The target was a bacterial DUF4926 domain-containing protein.

Target sequence: MKSRYKLLDVVALEKDFPNDGLLKGQVGTIVEELSSNEFIVEFCDNEGKTYSLKVVKSNQIIPLYFYPQTINPDSKHPSV

Starting nanobody, numbered sequentially along the chain: QVQLVESGGGLVQPGGSLRLSCAASGIIFSRLYVGWYRQAPGKQRELVARSNPDGVEVYADSVKGRFTISRDNDKSTVYLQMNSLKPEDTAVYYCNIGRLSWRRPSKYKSWGQGTQVTVSS

Here is the predicted structure of the unmutated complex.
């Protein structure tokens, strides 16, 4: 099955991971696709240093759009 | 030319330990992601552990608390300490190195030939 997410996509956590010190809403970047449903997300501080890596499933993240998006009028999703 | 050689595999009883090594030549580890993957017969290759250039580690849930990745940049070697081994850990283990890729996942990615780990009574 084709993955919903790709390398370098910016995402936010949909849930807390207390044992990892990560909270819902934290923003990270996909740095590895392990499968169509499983990814490694990298979390960096303001200096660009990694403070956490987390294996997440597709249903534990949402896509974020940092830049203005071109939206097809017949679509509910922005172009990427 | 980059070459990776895994070693340290073998037959071990459940509950036992093994330490895998991956020696690299033709590359310097300090600025690369390093990691271990495994593949059991008839299954897809899966993540075991990775470490990024800042030393941050991530593990598959199935091995957390039992396996530890480490690296020695001076020796260009990555290690996997495997404790409390289970029959489910039986697989060929592959060392992998690379950097965060753009849109070409194979760029700067190299794999070794693998080392067999068998856990059975």
């Amino acid at each position: 099955m084709k993955s919903r997410y790709k390398l370098l996509d910016v995402v936010a956590l949909e849930k807390d991971f207390p044992n990892d010190g990560l909270l819902k809403g934290q923003v990270g970047t996909i740095v590895e696709e392990l499968s169509s449903n499983e990814f490694i997300v990298e979390f960096c501080d303001n200096e660009g240093k990694t403070y956490s890596l987390k294996v997440v499933k597709s249903n534990q993240i949402i896509p974020l759009y940092f830049y203005p998006q071109t939206i097809n009028p017949d679509s509910k999703h922005p172009s990427v | 030319q980059v070459q990776l050689v895994e070693s340290g595999g073998g037959l071990v009883q459940p509950g036992g330990s093994l330490r895998l090594s991956c020696a690299a030549s033709g590359i310097i580890f300090s600025r690369l992601y390093v990691g271990w993957y495994r593949q059991a017969p008839g299954k897809q290759r899966e993540l075991v552990a990775r470490s990024n250039p800042d030393g941050v580690e991530v593990y598959a849930d199935s091995v957390k608390g039992r396996f530890t990745i480490s690296r020695d940049n001076d020796k260009s070697t990555v290690y996997l300490q495997m404790n409390s081994l289970k029959p489910e850990d039986t697989a060929v283990y592959y060392c992998n190195i690379g950097r965060l890729s753009w849109r070409r996942p194979s760029k700067y990615k190299s794999w070794g030939q693998g080392t067999q780990v068998t856990v059975s009574s």

All structures and binding effects described here came from computation, and none was measured in an experiment.

## Step 1: Pro105→Lys

Pro105→Lys, in the nanobody's CDR3 loop, was predicted to improve binding. The starting design could not be placed reliably on the target, whereas the variant settled into a pose with Lys105 resting against the target's Leu8.

Although lysine is charged at its tip, its long hydrocarbon stem can lie along a leucine. Removing proline also relaxes a constraint on the backbone, which may have let the loop fit better. With no reliable starting pose, these explanations could not be separated. Lys105 was carried forward in the best design so far.

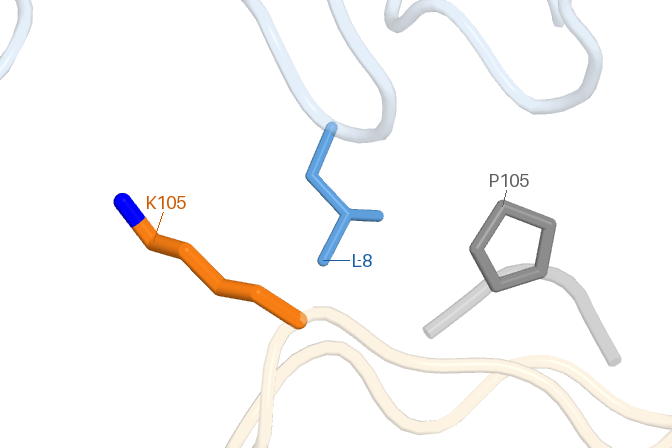
Pro105→Lys beside the target's Leu8, with the old binder laid onto the new pose; the old side chain is gray, the new one orange and the target's residues blue. Here and below, any dashes link polar atoms that lie close in one sampled model; only those that persist from model to model count as bonds in the text.

## Step 2: Lys109→Asn

Predicted affinity was lower with Lys109→Asn, also in CDR3. Lys109 had formed a salt bridge with Glu32, on a strand of the target, while the shorter, neutral asparagine found no lasting partner. The nanobody's framework residue Leu47 also lost contact with the target's Ile40.

Losing a charge pair was a possible cause, but one replacement could not show that the position required a charge. Lys109 stayed.

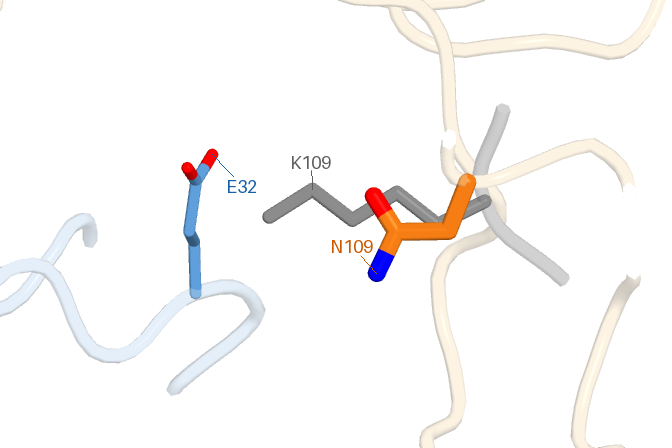
Lys109→Asn, shown with the target's Glu32.

## Step 3: Trp102→Phe

Trp102→Phe, in CDR3, left predicted binding about the same. Both aromatic side chains lay against the target's Leu8. The smaller ring apparently supplied enough nonpolar surface, which suggested that tryptophan's extra bulk and ring nitrogen added little here. The best design so far kept Trp102.

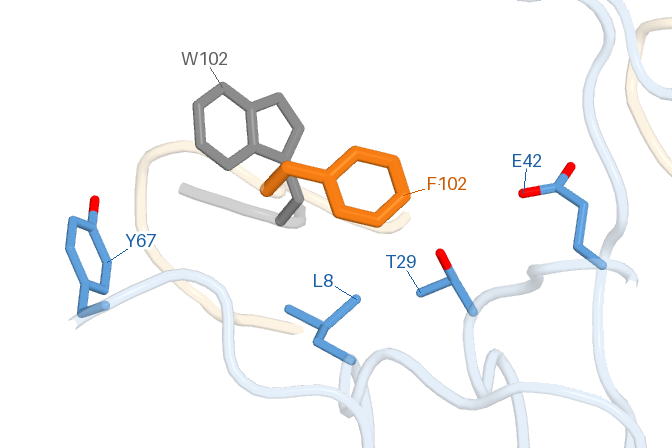
Trp102→Phe, with the target's Leu8, Thr29, Glu42 and Tyr67.

## Step 4: Val56→Phe

In CDR2, Val56→Phe was predicted to destabilize the complex. Val56 had nestled against the target's Thr50, Tyr51, Ser52 and Leu53, where a loop runs into a strand. With phenylalanine, the nanobody no longer had a dependable pose.

Both residues are hydrophobic, so shape was the likelier problem: a large, rigid ring may not have fitted where a compact, branched side chain did. The replacement was dropped.

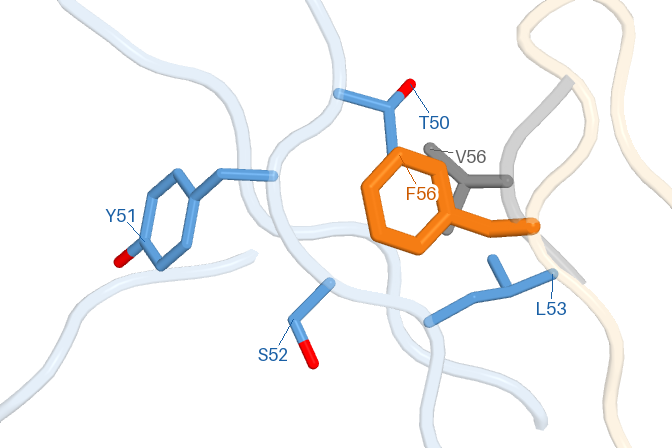
Val56→Phe alongside the target's Thr50, Tyr51, Ser52 and Leu53.

## Step 5: Val56→Gly

Val56→Gly was predicted to impair binding severely. Glycine has no side chain to take over valine's contacts with the target's stretch from Thr50 to Leu53, and again no reliable pose emerged. It may also have made CDR2 too flexible.

Taken with the phenylalanine result, this suggested that the position needed enough bulk to fill the space without crowding it. Val56 was retained.

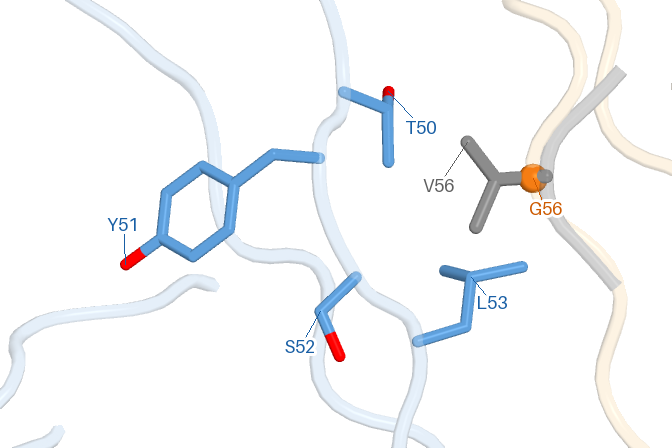
Val56→Gly with the target's Thr50, Tyr51, Ser52 and Leu53, the variant laid onto the earlier design's pose.

## Step 6: Lys107→Tyr

Predicted affinity was essentially unchanged by Lys107→Tyr in CDR3. The lysine had only grazed the target's Leu7, Val31 and Glu32, and the tyrosine did likewise. Elsewhere, the nanobody's Trp102 gained contact with the target's Thr29, while its Leu47 parted from the target's Ile40.

A side chain so lightly engaged can often change character with little consequence, which probably explained the tolerance here. Lys107 remained.

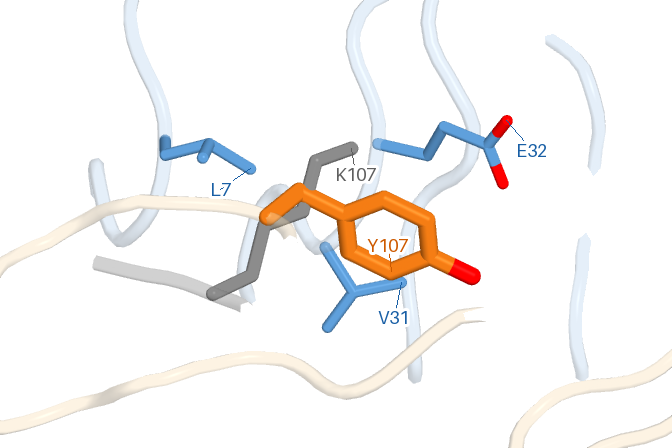
Lys107→Tyr near the target's Leu7, Val31 and Glu32.

## Step 7: Asn52→Phe

The modelled interface deteriorated sharply with Asn52→Phe in CDR2. Asn52 had hydrogen-bonded to the target's Glu42 and Thr50 while fitting against Thr50 and Leu53. The variant could not be positioned with any certainty.

Asparagine's small amide can both donate and accept hydrogen bonds, which suits a spot between a carboxylate and a hydroxyl-bearing residue. Phenylalanine offers neither ability and takes more room, so lost bonds and crowding may both have contributed. Asn52 was kept.

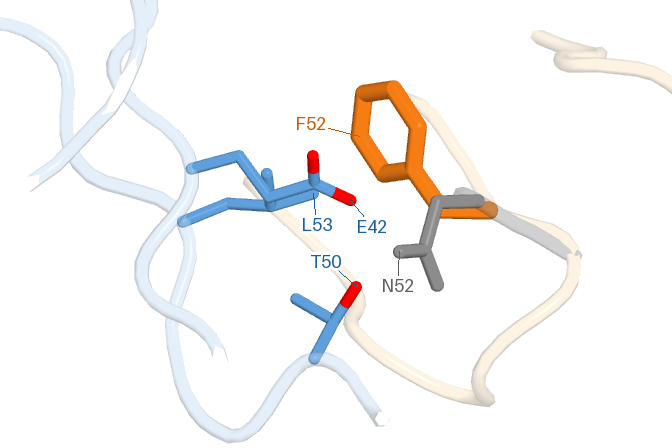
Asn52→Phe with the target's Glu42, Thr50 and Leu53, the variant laid onto the earlier design's pose.

## Step 8: Lys109→Leu

Lys109→Leu was predicted to diminish binding. The salt bridge to the target's Glu32 disappeared, and leucine made no consistent contact in its place. The nanobody's neighboring Tyr108 gained a hydrogen bond to Glu32, but its Leu47 and Lys105 came away from the target's Ile40 and Leu8, respectively.

Leucine apparently found no nonpolar partner, and the changes elsewhere hinted at a wider shift in the fit. The best design so far was unchanged.

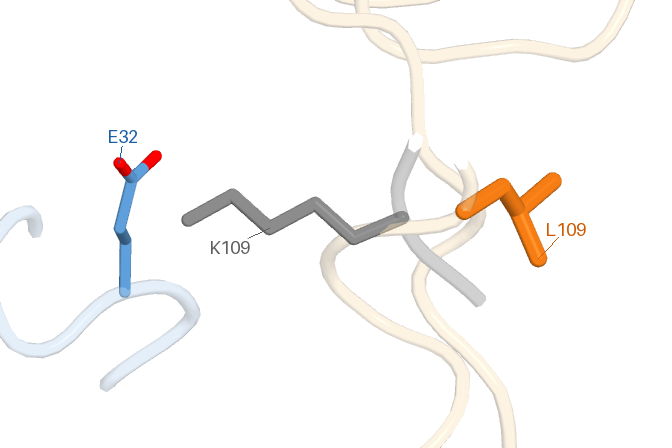
Lys109→Leu, shown with the target's Glu32.

## Step 9: Ser106→Thr

Ser106→Thr, in CDR3, made no appreciable difference to predicted binding. Serine had brushed the target's Leu7, and threonine did not touch the target consistently. This conservative replacement kept the hydroxyl and added a methyl group, and the faint contact it gave up was probably worth little. It was not adopted.

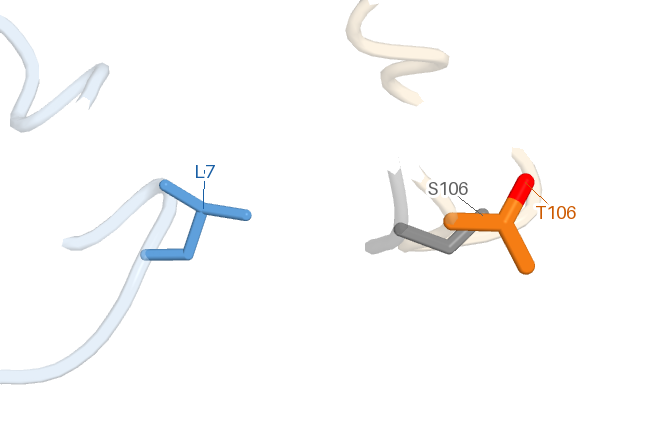
Ser106→Thr, shown with the target's Leu7.

## Step 10: Lys105→Val

With Lys105→Val, predicted affinity was lower. Valine kept lysine's contact with the target's Leu8 and also reached Leu7. However, the nanobody's Leu100 lost its own contact with Leu7, and its Leu47 separated from the target's Ile40.

A hydrophobic residue beside leucines looks attractive, but a local gain can come at a neighbor's expense. Valine branches close to the backbone and, like the original proline, may have suited this loop less well than flexible lysine. Lys105 stayed.

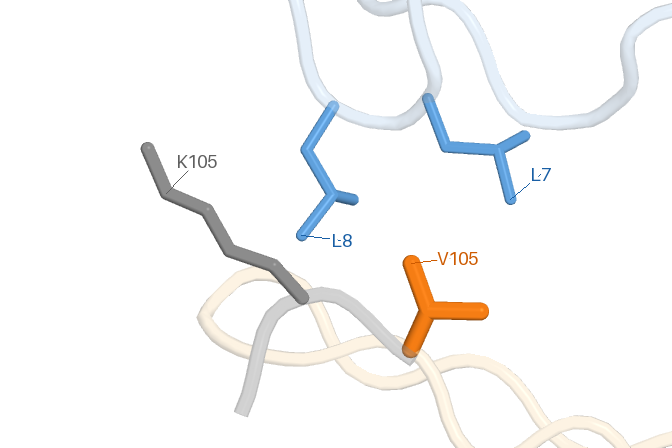
Lys105→Val beside the target's Leu7 and Leu8.

## Step 11: Trp102→Arg

Trp102→Arg was predicted to boost binding. Arginine preserved the contact with the target's Leu8 and added a salt bridge to its Glu42. The nanobody's Lys107 also gained a hydrogen bond to the backbone of the target's Val31, while its Leu47 lost touch with the target's Ile40.

Arginine seemed to suit a spot with both nonpolar and acidic neighbors: it could cover the leucine, as tryptophan and phenylalanine had, and also offer a positive charge. The Leu47 contact had now vanished in variants with better, worse and unchanged predictions, making it a poor guide to the outcome. Arg102 joined Lys105 in the best design so far.

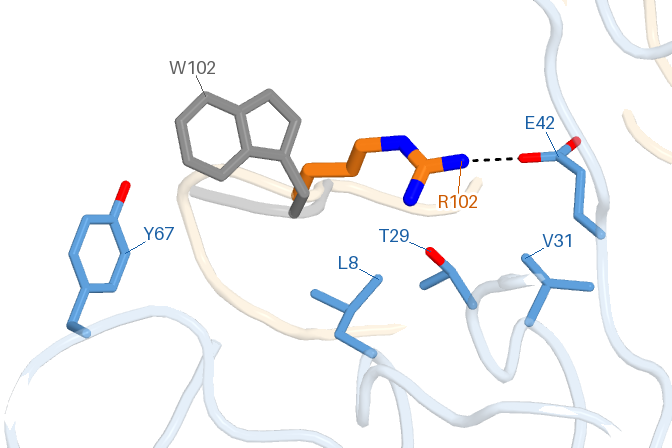
Trp102→Arg, with the target's Leu8, Thr29, Val31, Glu42 and Tyr67.

## Step 12: Ser106→Gly

Ser106→Gly was predicted to destabilize the complex. Serine's light touch on the target's Leu7 disappeared. So did the salt bridge from the nanobody's Arg102 to the target's Glu42, and the hydrogen bond from its Lys107 to the backbone of the target's Val31.

Threonine had given up the Leu7 contact without penalty, so the cost was probably indirect. Glycine permits many more backbone conformations and may have loosened the loop that presented those other side chains. Ser106 was retained.

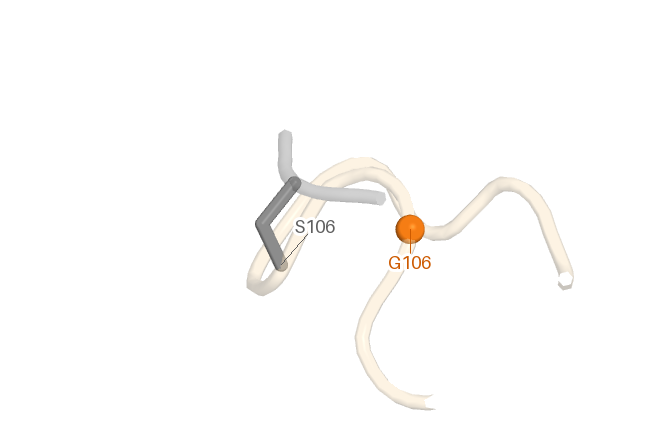
Ser106→Gly, with the old binder laid onto the new pose and no target residue close enough to be drawn.

## Step 13: Lys109→Ser

The modelled interface improved with Lys109→Ser. Like asparagine and leucine before it, serine gave up the salt bridge to the target's Glu32 and made no persistent contact of its own, so the contacts did not explain the gain.

The bridge was evidently dispensable in this design. Serine's small size might have helped, but it was tried with Arg102 present, whereas the other two were tried with Trp102. The effects of side chain and background therefore could not be told apart. Ser109 was carried forward.

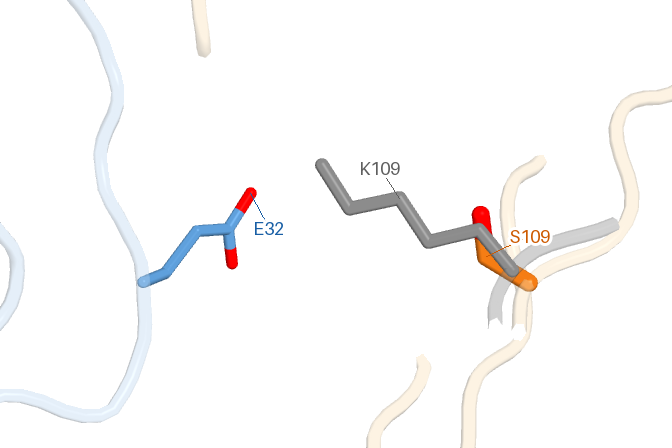
Lys109→Ser, shown with the target's Glu32.

## Step 14: Ser106→Thr

Tried again, now alongside Arg102 and Ser109, Ser106→Thr left predicted affinity about level. This time both serine and threonine skimmed the target's Leu7. Tolerance of threonine in both backgrounds, set against the glycine result, fitted the idea that this position mattered more for loop shape than for direct contact. Ser106 stayed.

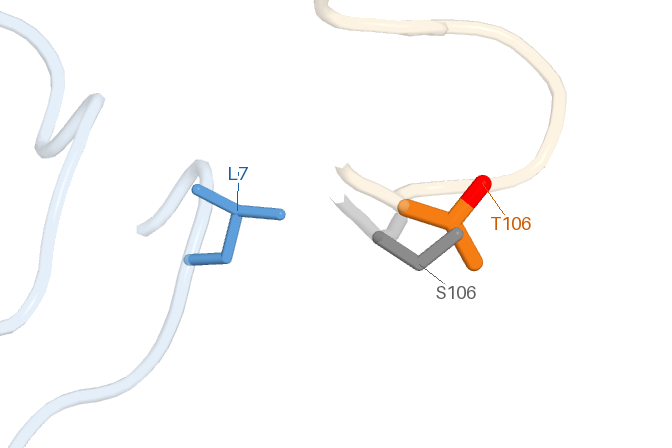
Ser106→Thr, shown with the target's Leu7.

## Step 15: Ser101→Asn

Predicted binding held steady with Ser101→Asn in CDR3. Each side chain made only glancing contact with the target's Leu8. Exchanging one small polar residue for another at the fringe of the interface apparently neither supplied nor removed anything useful. The best design so far kept Ser101.

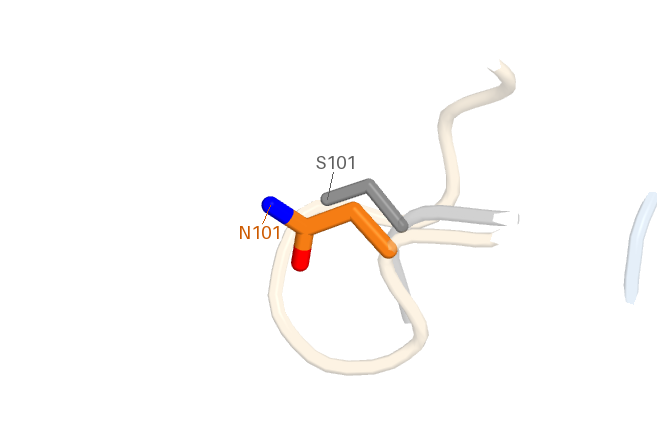
Ser101→Asn, with no target residue close enough to be drawn.

## Step 16: Glu57→Thr

Glu57→Thr, in CDR2, had little effect on the predicted stability of the complex. Both residues only just reached the target's Leu53. Elsewhere, the nanobody's Arg50 came to rest against the target's Glu32, while Tyr33 in CDR1 lost its contact with the target's Val31 and its hydrogen bond to Glu42.

Those shifts may have offset each other, and the negative charge at position 57 seemed unimportant. Glu57 remained.

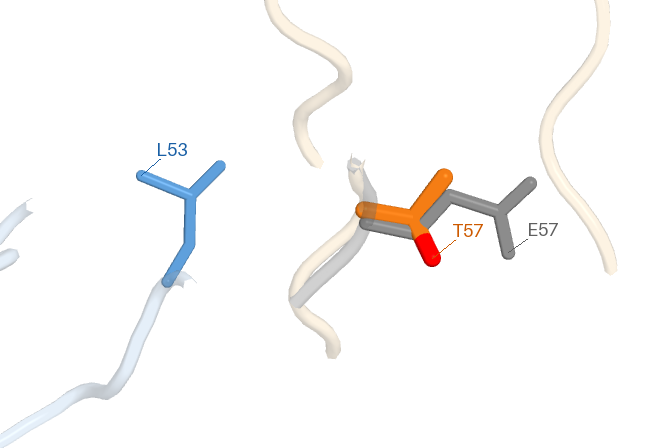
Glu57→Thr, shown with the target's Leu53.

## Step 17: Gly98→Phe

Gly98→Phe, near the start of CDR3, was predicted to improve binding. Glycine had made no regular contact with the target, whereas the new ring lay against the target's Glu32. The nanobody's Tyr33 also settled against the target's Glu42, although its Lys107 lost a salt bridge to Glu32.

Glutamate has a hydrocarbon stem that a ring can cover, so phenylalanine probably filled unused space. Replacing glycine may also have steadied the loop. Phe98 was kept.

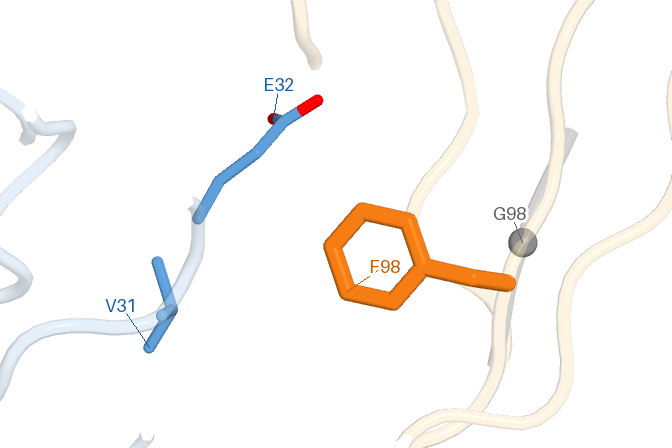
Gly98→Phe, with the target's Val31 and Glu32.

## The final design and what the predictions favor

The best design overall carried Gly98→Phe/Trp102→Arg/Pro105→Lys/Lys109→Ser, all in CDR3. Its predicted binding was far better than that of the starting nanobody, and its interface was modelled with confidence.

Final sequence: QVQLVESGGGLVQPGGSLRLSCAASGIIFSRLYVGWYRQAPGKQRELVARSNPDGVEVYADSVKGRFTISRDNDKSTVYLQMNSLKPEDTAVYYCNIFRLSRRRKSKYSSWGQGTQVTVSS

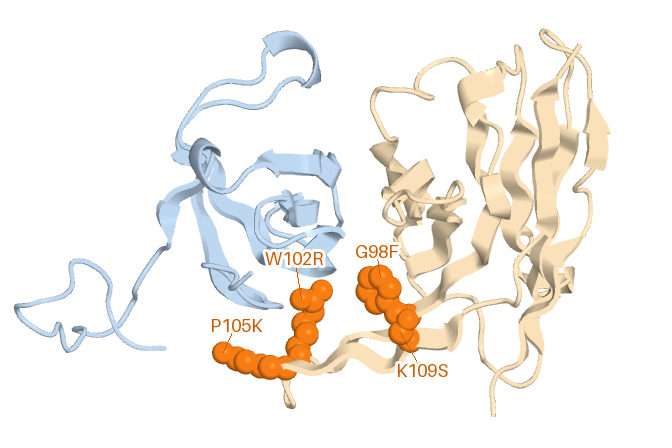
The whole final complex, with the target pale blue, the binder pale orange and the side chains that differ from the start as orange spheres.

Around the target's Thr50 to Leu53, the predictions favored a close fit from CDR2: a small hydrogen-bonding side chain at binder position 52 and a compact hydrophobic one at 56. The binder's Asp54 also hydrogen-bonded to the target's Thr50, and its Val58 lay against the target's Ile40, Leu53 and Lys54, though neither was varied.

The target's acidic residues drew polar and positive partners. Glu42 engaged the binder's Tyr33, Asn52 and Arg102, while Glu32 took a hydrogen bond from framework Tyr37 and a salt bridge from Arg50. Ring contact with Glu32 from binder position 98 was also favored, even at the cost of another salt bridge.

The target's nonpolar residues were covered by hydrocarbon: Leu7 and Val31 by the binder's Leu100, Leu34 by its Leu47, and Leu8 by Arg102 and Lys105. At those last two positions, long, flexible, positively charged side chains fared best among those tried. Binder positions 57, 101 and 107 tolerated the replacements tested, and 109 needed no direct contact in the final design.

The predictions argued against phenylalanine at binder position 52 or 56, glycine at 56 or 106, and proline or valine at 105. Asparagine and leucine at 109 were also disfavored, at least alongside Trp102. Overall, they favored leaving the CDR2 fit intact and using CDR3 to combine nonpolar contact with a positive charge directed at the target's Glu42.